An antibody that binds this site on a ubiquitin-like domain-containing protein from Lactobacillaceae has to satisfy several kinds of chemistry at once. Strands and a neighbouring helix present leucines and a tryptophan among arginines, a lysine and an aspartate, so covering the greasy parts risks stripping water from charged groups that then need new partners.

Target sequence: MIVEERWIRLELIYQKQSLDLKIRRQMTVAQLDQRLKPLLRQQFGIQTAFQLRLWQRSQKFEGSIGDLAIGDGERLIVELVAN

Starting antibody Fv, with heavy (HC) and light (LC) variable domains: VH: QVQLPESGPRLVKPSETLSLTCSVSGESINLDDYIWTWIRQHPGKGLEWIGNIDYDGNTKYSPSLKTRLTISIDTSKNQFYLRLNSATAADTAVYYCARFGIEYILPGEYVFTDTVWGQGTTVTVSS VL: DIVMTQSPLSLPVTPGEPASISCRSSQSLLARNGYNYLDWYLQKPGQSPQLLIYLASERASGVPDRFSGSGSGTYFTLKISRVEAEDVGVYYCMQNLQGLPTFGQGTKVEIK

Backbone model:
Amino acid sequence: MIVEERWIRLELIYQKQSLDLKIRRQMTVAQLDQRLKPLLRQQFGIQTAFQLRLWQRSQKFEGSIGDLAIGDGERLIVELVAN
Amino acid sequence: QVQLPESGPRLVKPSETLSLTCSVSGESINLDDYIWTWIRQHPGKGLEWIGNIDYDGNTKYSPSLKTRLTISIDTSKNQFYLRLNSATAADTAVYYCARFGIEYILPGEYVFTDTVWGQGTTVTVSS
Amino acid sequence: DIVMTQSPLSLPVTPGEPASISCRSSQSLLARNGYNYLDWYLQKPGQSPQLLIYLASERASGVPDRFSGSGSGTYFTLKISRVEAEDVGVYYCMQNLQGLPTFGQGTKVEIK
Repeated sequence: MIVEERWIRLELIYQKQSLDLKIRRQMTVAQLDQRLKPLLRQQFGIQTAFQLRLWQRSQKFEGSIGDLAIGDGERLIVELVAN
Repeated sequence: QVQLPESGPRLVKPSETLSLTCSVSGESINLDDYIWTWIRQHPGKGLEWIGNIDYDGNTKYSPSLKTRLTISIDTSKNQFYLRLNSATAADTAVYYCARFGIEYILPGEYVFTDTVWGQGTTVTVSS
Repeated sequence: DIVMTQSPLSLPVTPGEPASISCRSSQSLLARNGYNYLDWYLQKPGQSPQLLIYLASERASGVPDRFSGSGSGTYFTLKISRVEAEDVGVYYCMQNLQGLPTFGQGTKVEIK
């Protein structure tokens, strides 16, 4: 019953744009945020702080991705952080 | 724990085929986590990428070697292979096989994030 | 082919001092996805190569933090903040833009 998939497929969404991701489940959200900075800058034009939120779920997107109860096809919303 | 010994003839005559085997132990070769790679090093020179293969058998070859080069994989034997036809003295080198671990950026776009290498085997091409 | 040119080709060092190696590519290694496809490898005497840095600046697992990579586009630098005797060997940069890797000619680092 335990899924031994080492990868998880996520959809990253910003406004009308989206990107498909394939990442390792042992990655933390903090590591993912750092990894995504160059990608979001180039693909979405985001040059400011951002955060990721699970689409239509109250569960916070934080900690180790492997500890979250999410599966393939989960959607992440990119939100700009006001400063 | 993962080891990648290279094996095959150490002396090859000109015009014959250079053939090497990489035997993977400690892990299955049938995983989409990795790219299986051949790299060589000529005497007194630097590293040269030869080509690679994934678990599904998709290959990429160095353009300078492509017309003579075949890389293949046998997941049931946990091995992958190098065949370089029409060998010349210029093919004399130390040959390495290596496992390149990948991470994806976008679908179909990956980068190498870790490597495990064999110890290398010297192949001499001479008459 | 993308040509990778390293400088210097020979780098004598004193333990405890910093060292710096540069790598120049014939084409920009900055992909449209925002990443620079530039790796650094070390081949210690009598050993197989090992990965040090990937994506220009990311340390591979187990690599000491005295190693750092920087740069973008066509010019990249590997720095060793304080050289140790175990750091001797030949350092190679490698590009992997479009999945057809090429290496620089190598920089030999040795104790003087």

All structures and effects described here are computed predictions, and none has been checked by experiment. Numbering runs sequentially along each chain and follows no antibody scheme. Binder residues carry HC or LC, and residues without a prefix belong to the target. Each mutant is compared with the parent sequence, meaning the best design up to that point.

At the outset, HC Asp32 and HC Asp33 in CDR-H1 pair with basic target residues, CDR-H3 lies along the strands, and CDR-L1 meets the helix.

HC I105E, in CDR-H3, is predicted to bind more loosely than the parent sequence. The isoleucine only grazes Leu21, Arg35 and Leu39. With glutamate the complex cannot be modelled reliably, so there are no new contacts to interpret, and the isoleucine stays.

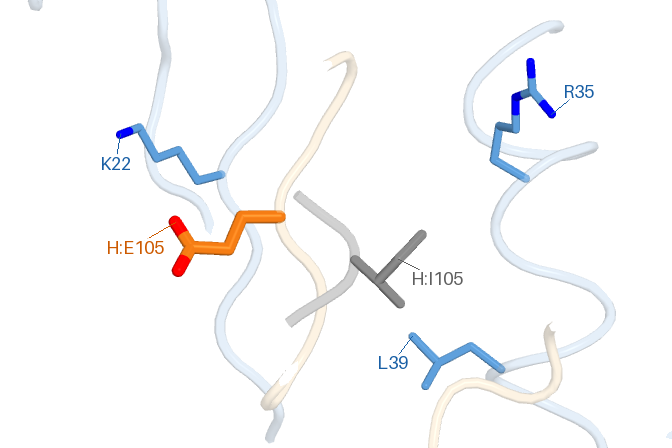
HC I105E, with the old side chain in gray, the new one in orange, and target Lys22, Arg35 and Leu39 in blue. Throughout, dashed lines are the polar contacts of just the one model drawn; the description keeps to bonds found in a majority of the models.

Following HC E103W, the target is expected to be bound less well. This CDR-H3 glutamate rests against Arg24 and forms a salt bridge with it. Tryptophan cannot supply that charge, a plausible reason for the loss, although the mutant's placement is too uncertain to confirm it.

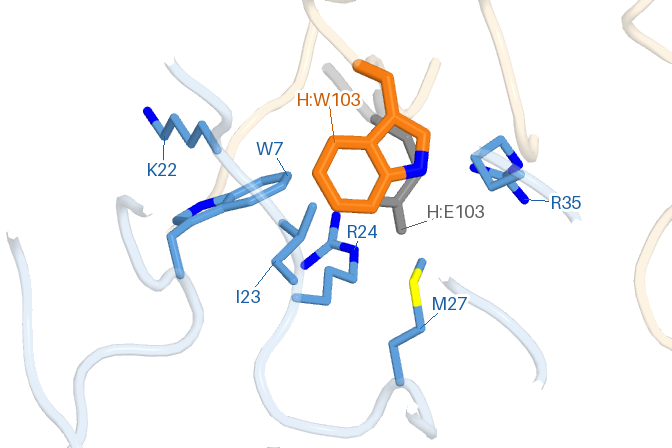
HC E103W laid onto the earlier design's pose, near target Trp7, Arg24 and Arg35.

With HC P107I, predicted binding improves. Proline at this CDR-H3 position lies against Asp20, whereas isoleucine also reaches Arg9 and Lys22 and makes a backbone-to-backbone hydrogen bond with Asp20. Proline has no amide hydrogen to donate, so replacing it probably helps the loop pair with the target strand. LC Tyr35 loses contact with Leu39, but the change is carried forward.

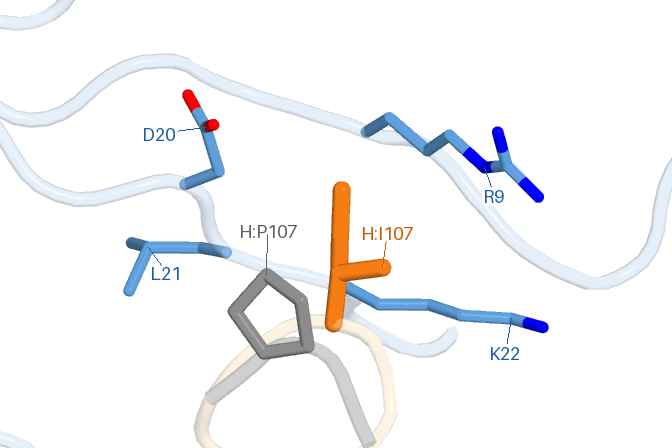
HC P107I beside target Arg9, Asp20 and Lys22.

Introducing HC I105M leaves the modelled affinity about where it was. Isoleucine skims the surface, while methionine settles against Arg35 and Leu39 and pairs its backbone with that of Lys22. LC Asn33 also gains a backbone hydrogen bond to Leu39. These additions bring no clear benefit, and the change is not kept.

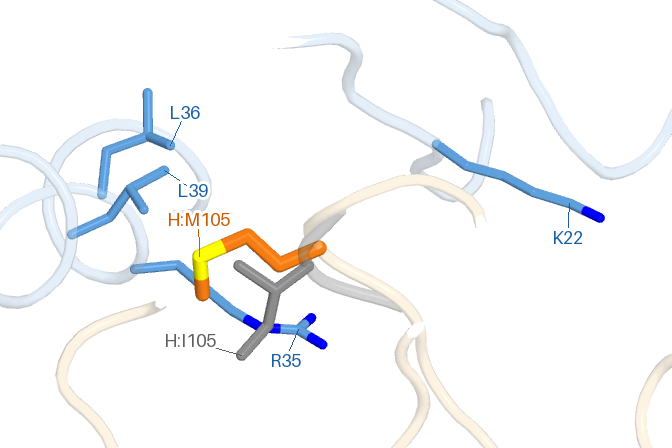
HC I105M among target Lys22, Arg35, Leu36 and Leu39.

HC L106A is likely a setback. In the parent sequence this CDR-H3 leucine nestles against Leu19 and Leu39, but alanine only brushes Asp20 and Leu21. The simplest inference is that the shorter side chain leaves a hydrophobic patch uncovered.

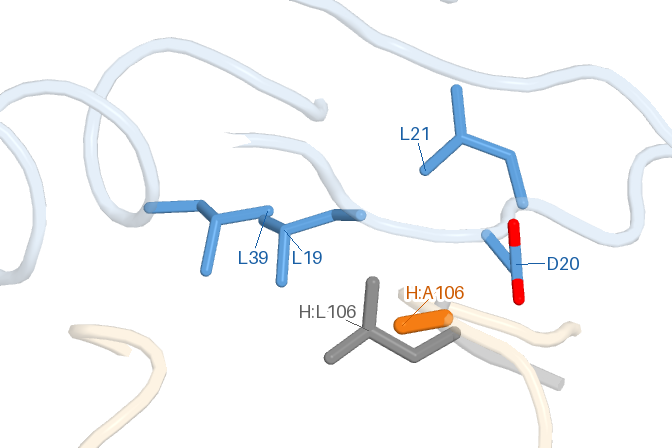
HC L106A with target Leu19, Asp20, Leu21 and Leu39.

The HC I102L mutant is predicted to bind much like the parent sequence. Either isomer hydrogen-bonds to Arg24 through the CDR-H3 backbone, which may be why the branching of the side chain matters little. LC Tyr35 regains contact with Leu39, but the parent sequence stands.

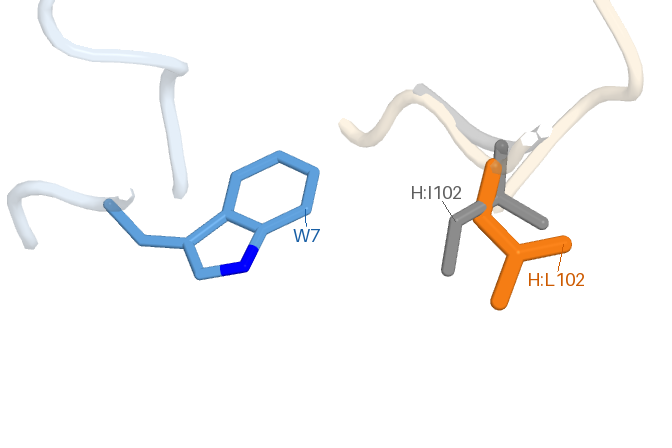
HC I102L next to target Trp7.

HC Y104F gives a binder computed to be tighter, and it becomes the parent sequence. Both rings at this CDR-H3 position lie against Trp7 and Lys22, and the discarded hydroxyl has no evident partner on the target. LC Asn33 gains its backbone bond to Leu39, but that also appears with the neutral HC I105M, so the contacts do not fully explain the gain.

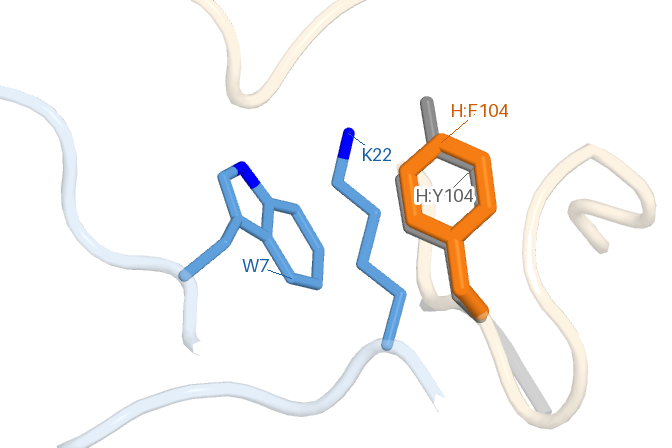
HC Y104F beside target Trp7 and Lys22.

Following HC I105E on this new parent sequence, the target is predicted to be bound far better, and the change is kept. The isoleucine by now pairs its backbone with Lys22 and leans on Arg35, and glutamate retains only the backbone bond. Elsewhere, HC Asp32 gains salt bridges to Arg6 and Lys22, and HC Asp33 gains a hydrogen bond to Trp7. HC Glu103 gives up its packing and salt bridge with Arg24, and HC Phe104 leaves Trp7.

The interface appears to resettle, perhaps helped by extra negative charge near a basic surface, although the new glutamate forms no salt bridge itself. The same change is unfavourable in the starting design, so its value depends on HC P107I, HC Y104F or both.

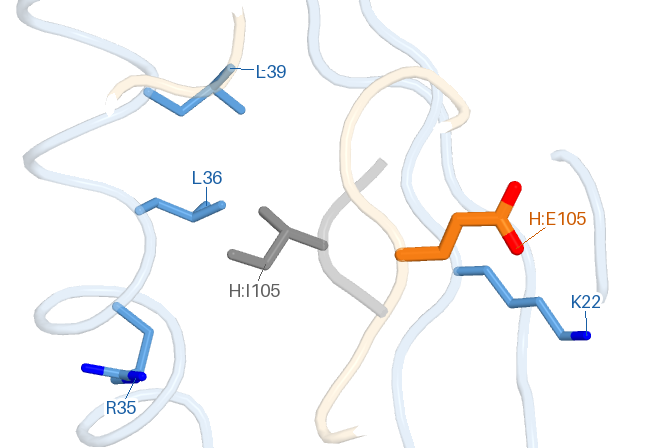
HC I105E with target Lys22, Arg35, Leu36 and Leu39.

As for LC Y35N, in CDR-L1, predicted binding suffers badly. The tyrosine hydrogen-bonds to the backbone of Arg35 and lays its ring against Arg35 and Pro38, whereas asparagine scarcely reaches Pro38. Among other shifts, LC Leu30 loses Gln42. A short polar group apparently cannot replace the ring and its hydroxyl.

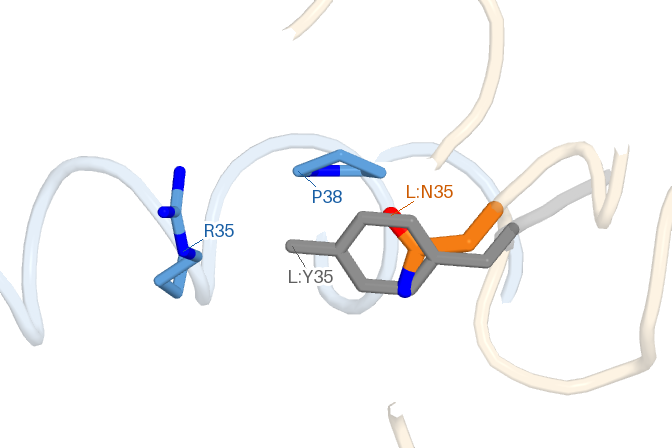
LC Y35N facing target Arg35 and Pro38.

Introducing HC F104V keeps the expected affinity about level. The phenylalanine now sits on Ile23, Met27 and Arg35, and valine holds the first two while several contacts rearrange elsewhere. This suggests that a hydrophobic side chain is enough here, aromatic or not. Phenylalanine stays.

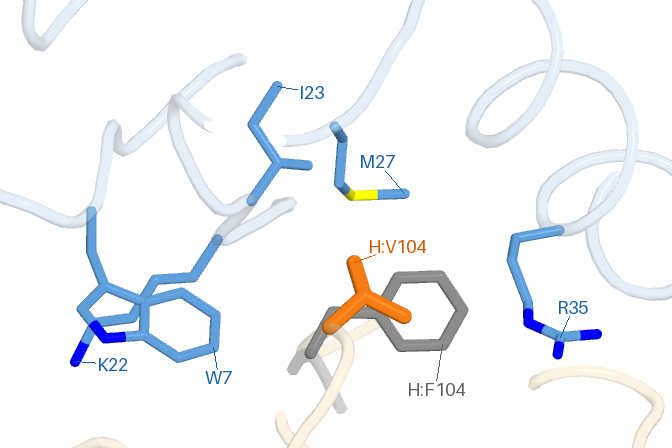
HC F104V near target Ile23, Met27 and Arg35.

HC L31E, in CDR-H1, is likely a wash. Leucine hardly meets Arg6, and glutamate forms a salt bridge with it, but HC Asp32 loses its own bridge to that arginine. One acid seems simply to replace another, and the change is not adopted.

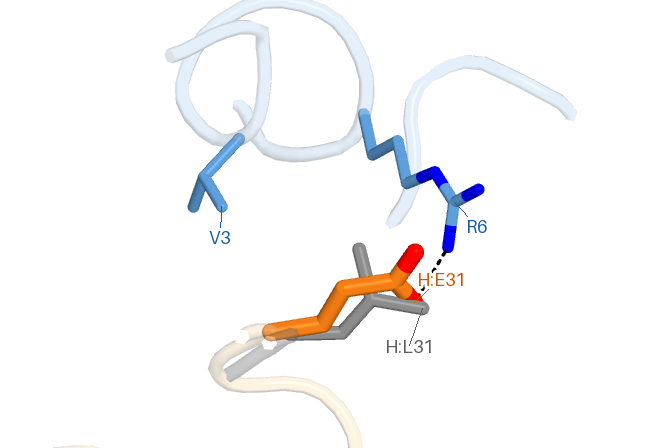
HC L31E with target Val3 and Arg6.

The HC E105W mutant is a weaker binder than the parent sequence in the model. Tryptophan preserves the backbone bond to Lys22 and spreads over Asp20, Leu21 and Lys22. However, HC Asp32 loses its salt bridge to Lys22, and HC Glu103 its backbone bond to Arg24. The added packing evidently fails to repay the loss of charge or the disturbance nearby.

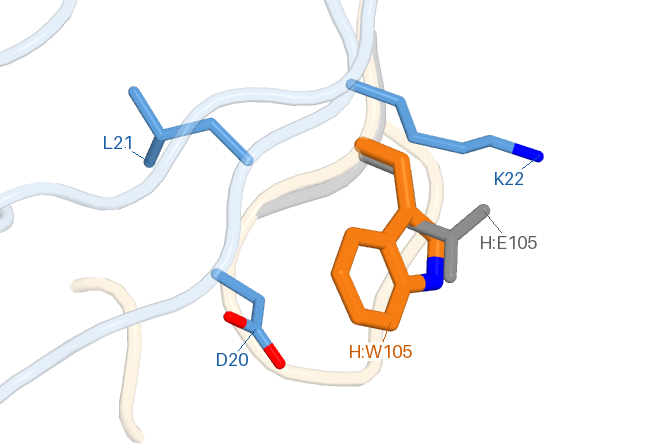
HC E105W alongside target Asp20, Leu21 and Lys22.

HC E103D is predicted to loosen binding. Aspartate keeps the salt bridge that the glutamate now makes with Arg35, but the backbone bond to Arg24 disappears, as does the bridge from LC Glu58 to Arg35. Since the charge is unchanged, reach probably matters: the longer acid may let both chains share this arginine.

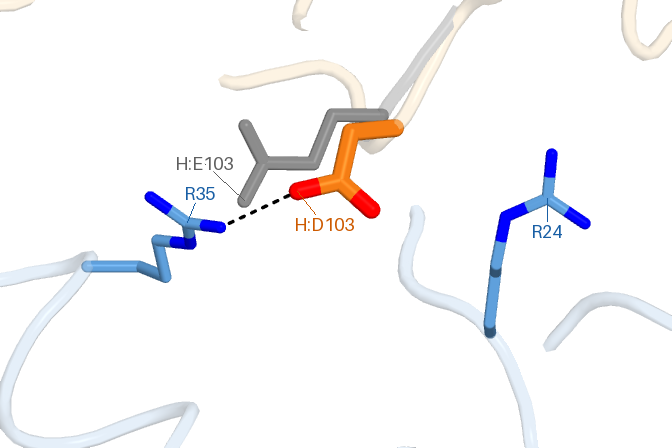
HC E103D with target Arg24 and Arg35.

Following HC L106I, the target is expected to be bound far less well. The leucine now only skirts Asp20, Leu21 and Leu36, while isoleucine presses on Leu21 and Leu39. HC Ile102 and LC Tyr54 gain contacts, and HC Glu103 loses its backbone bond to Arg24. These shifts do not account for so large a drop, though branching next to the backbone might strain the loop.

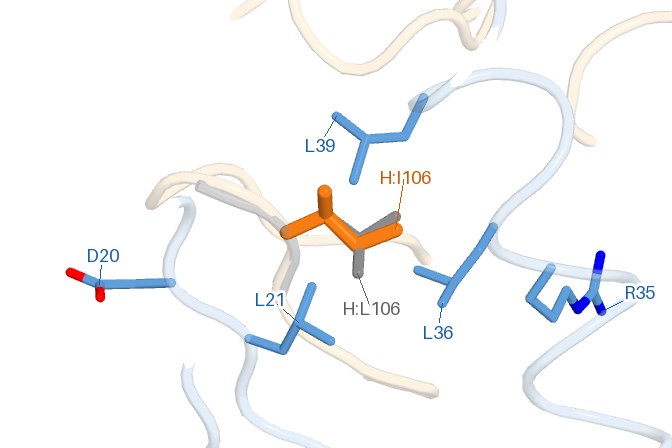
HC L106I among target Asp20, Leu21, Leu36 and Leu39.

In the case of LC Y35M, modelled binding suffers. Methionine makes only glancing contact with Arg35 and Pro38 and lacks the tyrosine's hydrogen bond to the helix backbone. Hydrophobic character alone therefore seems insufficient at this position.

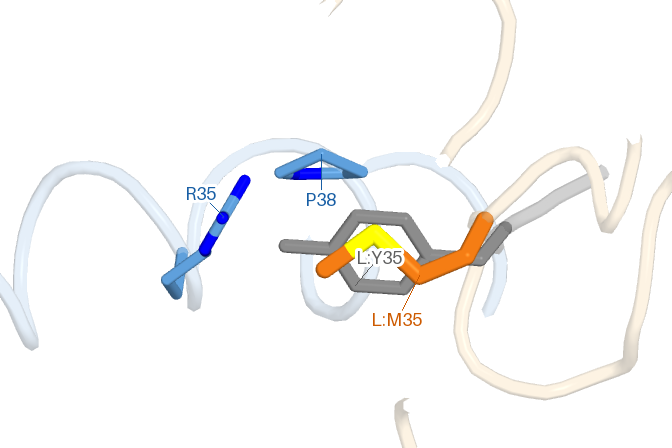
LC Y35M beside target Arg35 and Pro38.

Introducing HC I107F lowers the predicted affinity. The isoleucine now covers Leu19 and Leu39 while pairing its backbone with Asp20. Phenylalanine does the same and extends to Gln43, but LC Tyr35 no longer rests on Arg35 and HC Asp32 loses its bridge to Arg6. The larger ring may nudge the rest of the interface out of place.

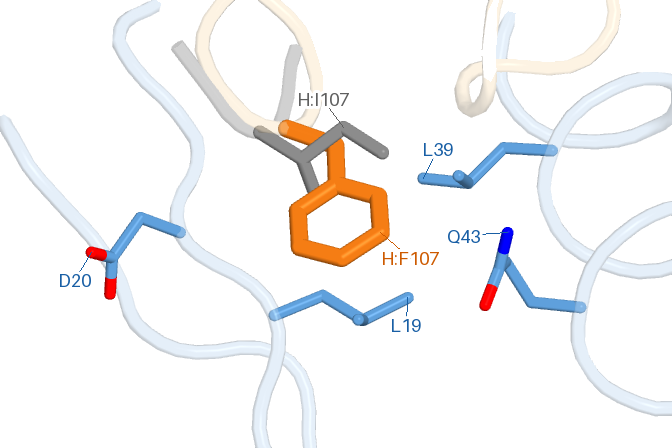
HC I107F with target Leu19, Asp20, Leu39 and Gln43.

LC Y35D is likely a major setback. Aspartate loses the tyrosine's hold on Arg35 and only grazes Pro38. LC Leu30 also parts from Gln42, and LC Glu58 from Arg35. Taken with asparagine and methionine, this suggests that the helix is best served by a flat ring that also carries a hydrogen-bond donor.

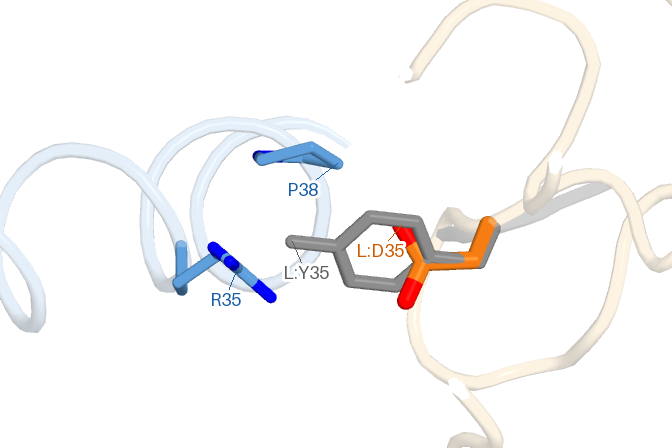
LC Y35D next to target Arg35 and Pro38.

The LC E58D mutant, in CDR-L2, is essentially no different from the parent sequence in predicted binding. Both acids form a salt bridge with Arg35, so length seems less critical here than at HC Glu103. The glutamate is retained.

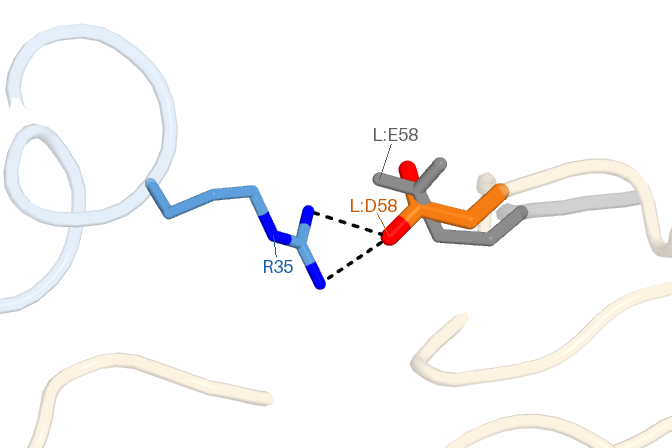
LC E58D with target Arg35.

The best design overall carries HC Y104F, HC I105E and HC P107I. It is predicted to bind far better than the starting antibody, and its interface is modelled with confidence.

Final sequence: VH: QVQLPESGPRLVKPSETLSLTCSVSGESINLDDYIWTWIRQHPGKGLEWIGNIDYDGNTKYSPSLKTRLTISIDTSKNQFYLRLNSATAADTAVYYCARFGIEFELIGEYVFTDTVWGQGTTVTVSS VL: DIVMTQSPLSLPVTPGEPASISCRSSQSLLARNGYNYLDWYLQKPGQSPQLLIYLASERASGVPDRFSGSGSGTYFTLKISRVEAEDVGVYYCMQNLQGLPTFGQGTKVEIK

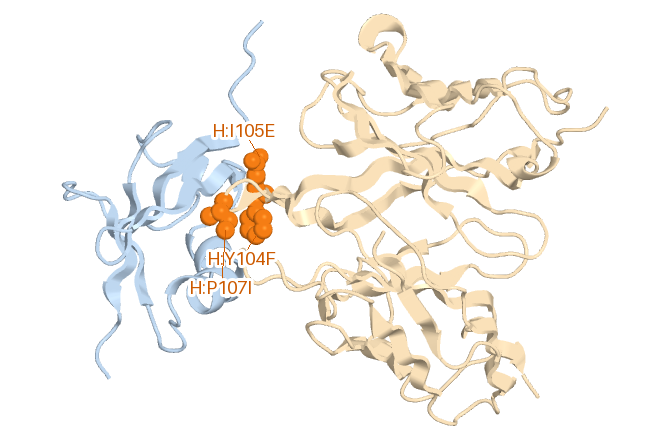
The whole final complex, with the target in pale blue, the binder in pale orange, and the side chains that differ from the start as orange spheres.

The predictions favour a CDR-H3 that pairs its backbone with the target strand, through HC Glu105 to Lys22 and HC Ile107 to Asp20. At HC 107, isoleucine covers Leu19 and Leu39 and is preferred to proline or phenylalanine. HC 104 suits a hydrophobic residue, phenylalanine or valine, over Ile23 and Met27. Glutamate is favoured at HC 105 with HC Phe104 and HC Ile107 in place, but not in the original loop. HC 106 is best left as leucine, since both alanine and isoleucine fare worse.

Around this loop, the models favour acids facing the target's basic residues: HC Asp32 and HC Asp33 for Arg6, Lys22 and Arg24, and for Arg35 a full-length glutamate at HC 103 with either acid at LC 58. LC Tyr35 holds the helix and outperforms every replacement tried. The changes to avoid are removing that tyrosine, shortening HC Glu103, and placing bulky aromatics at HC 103, 105 or 107, even where they add local contacts.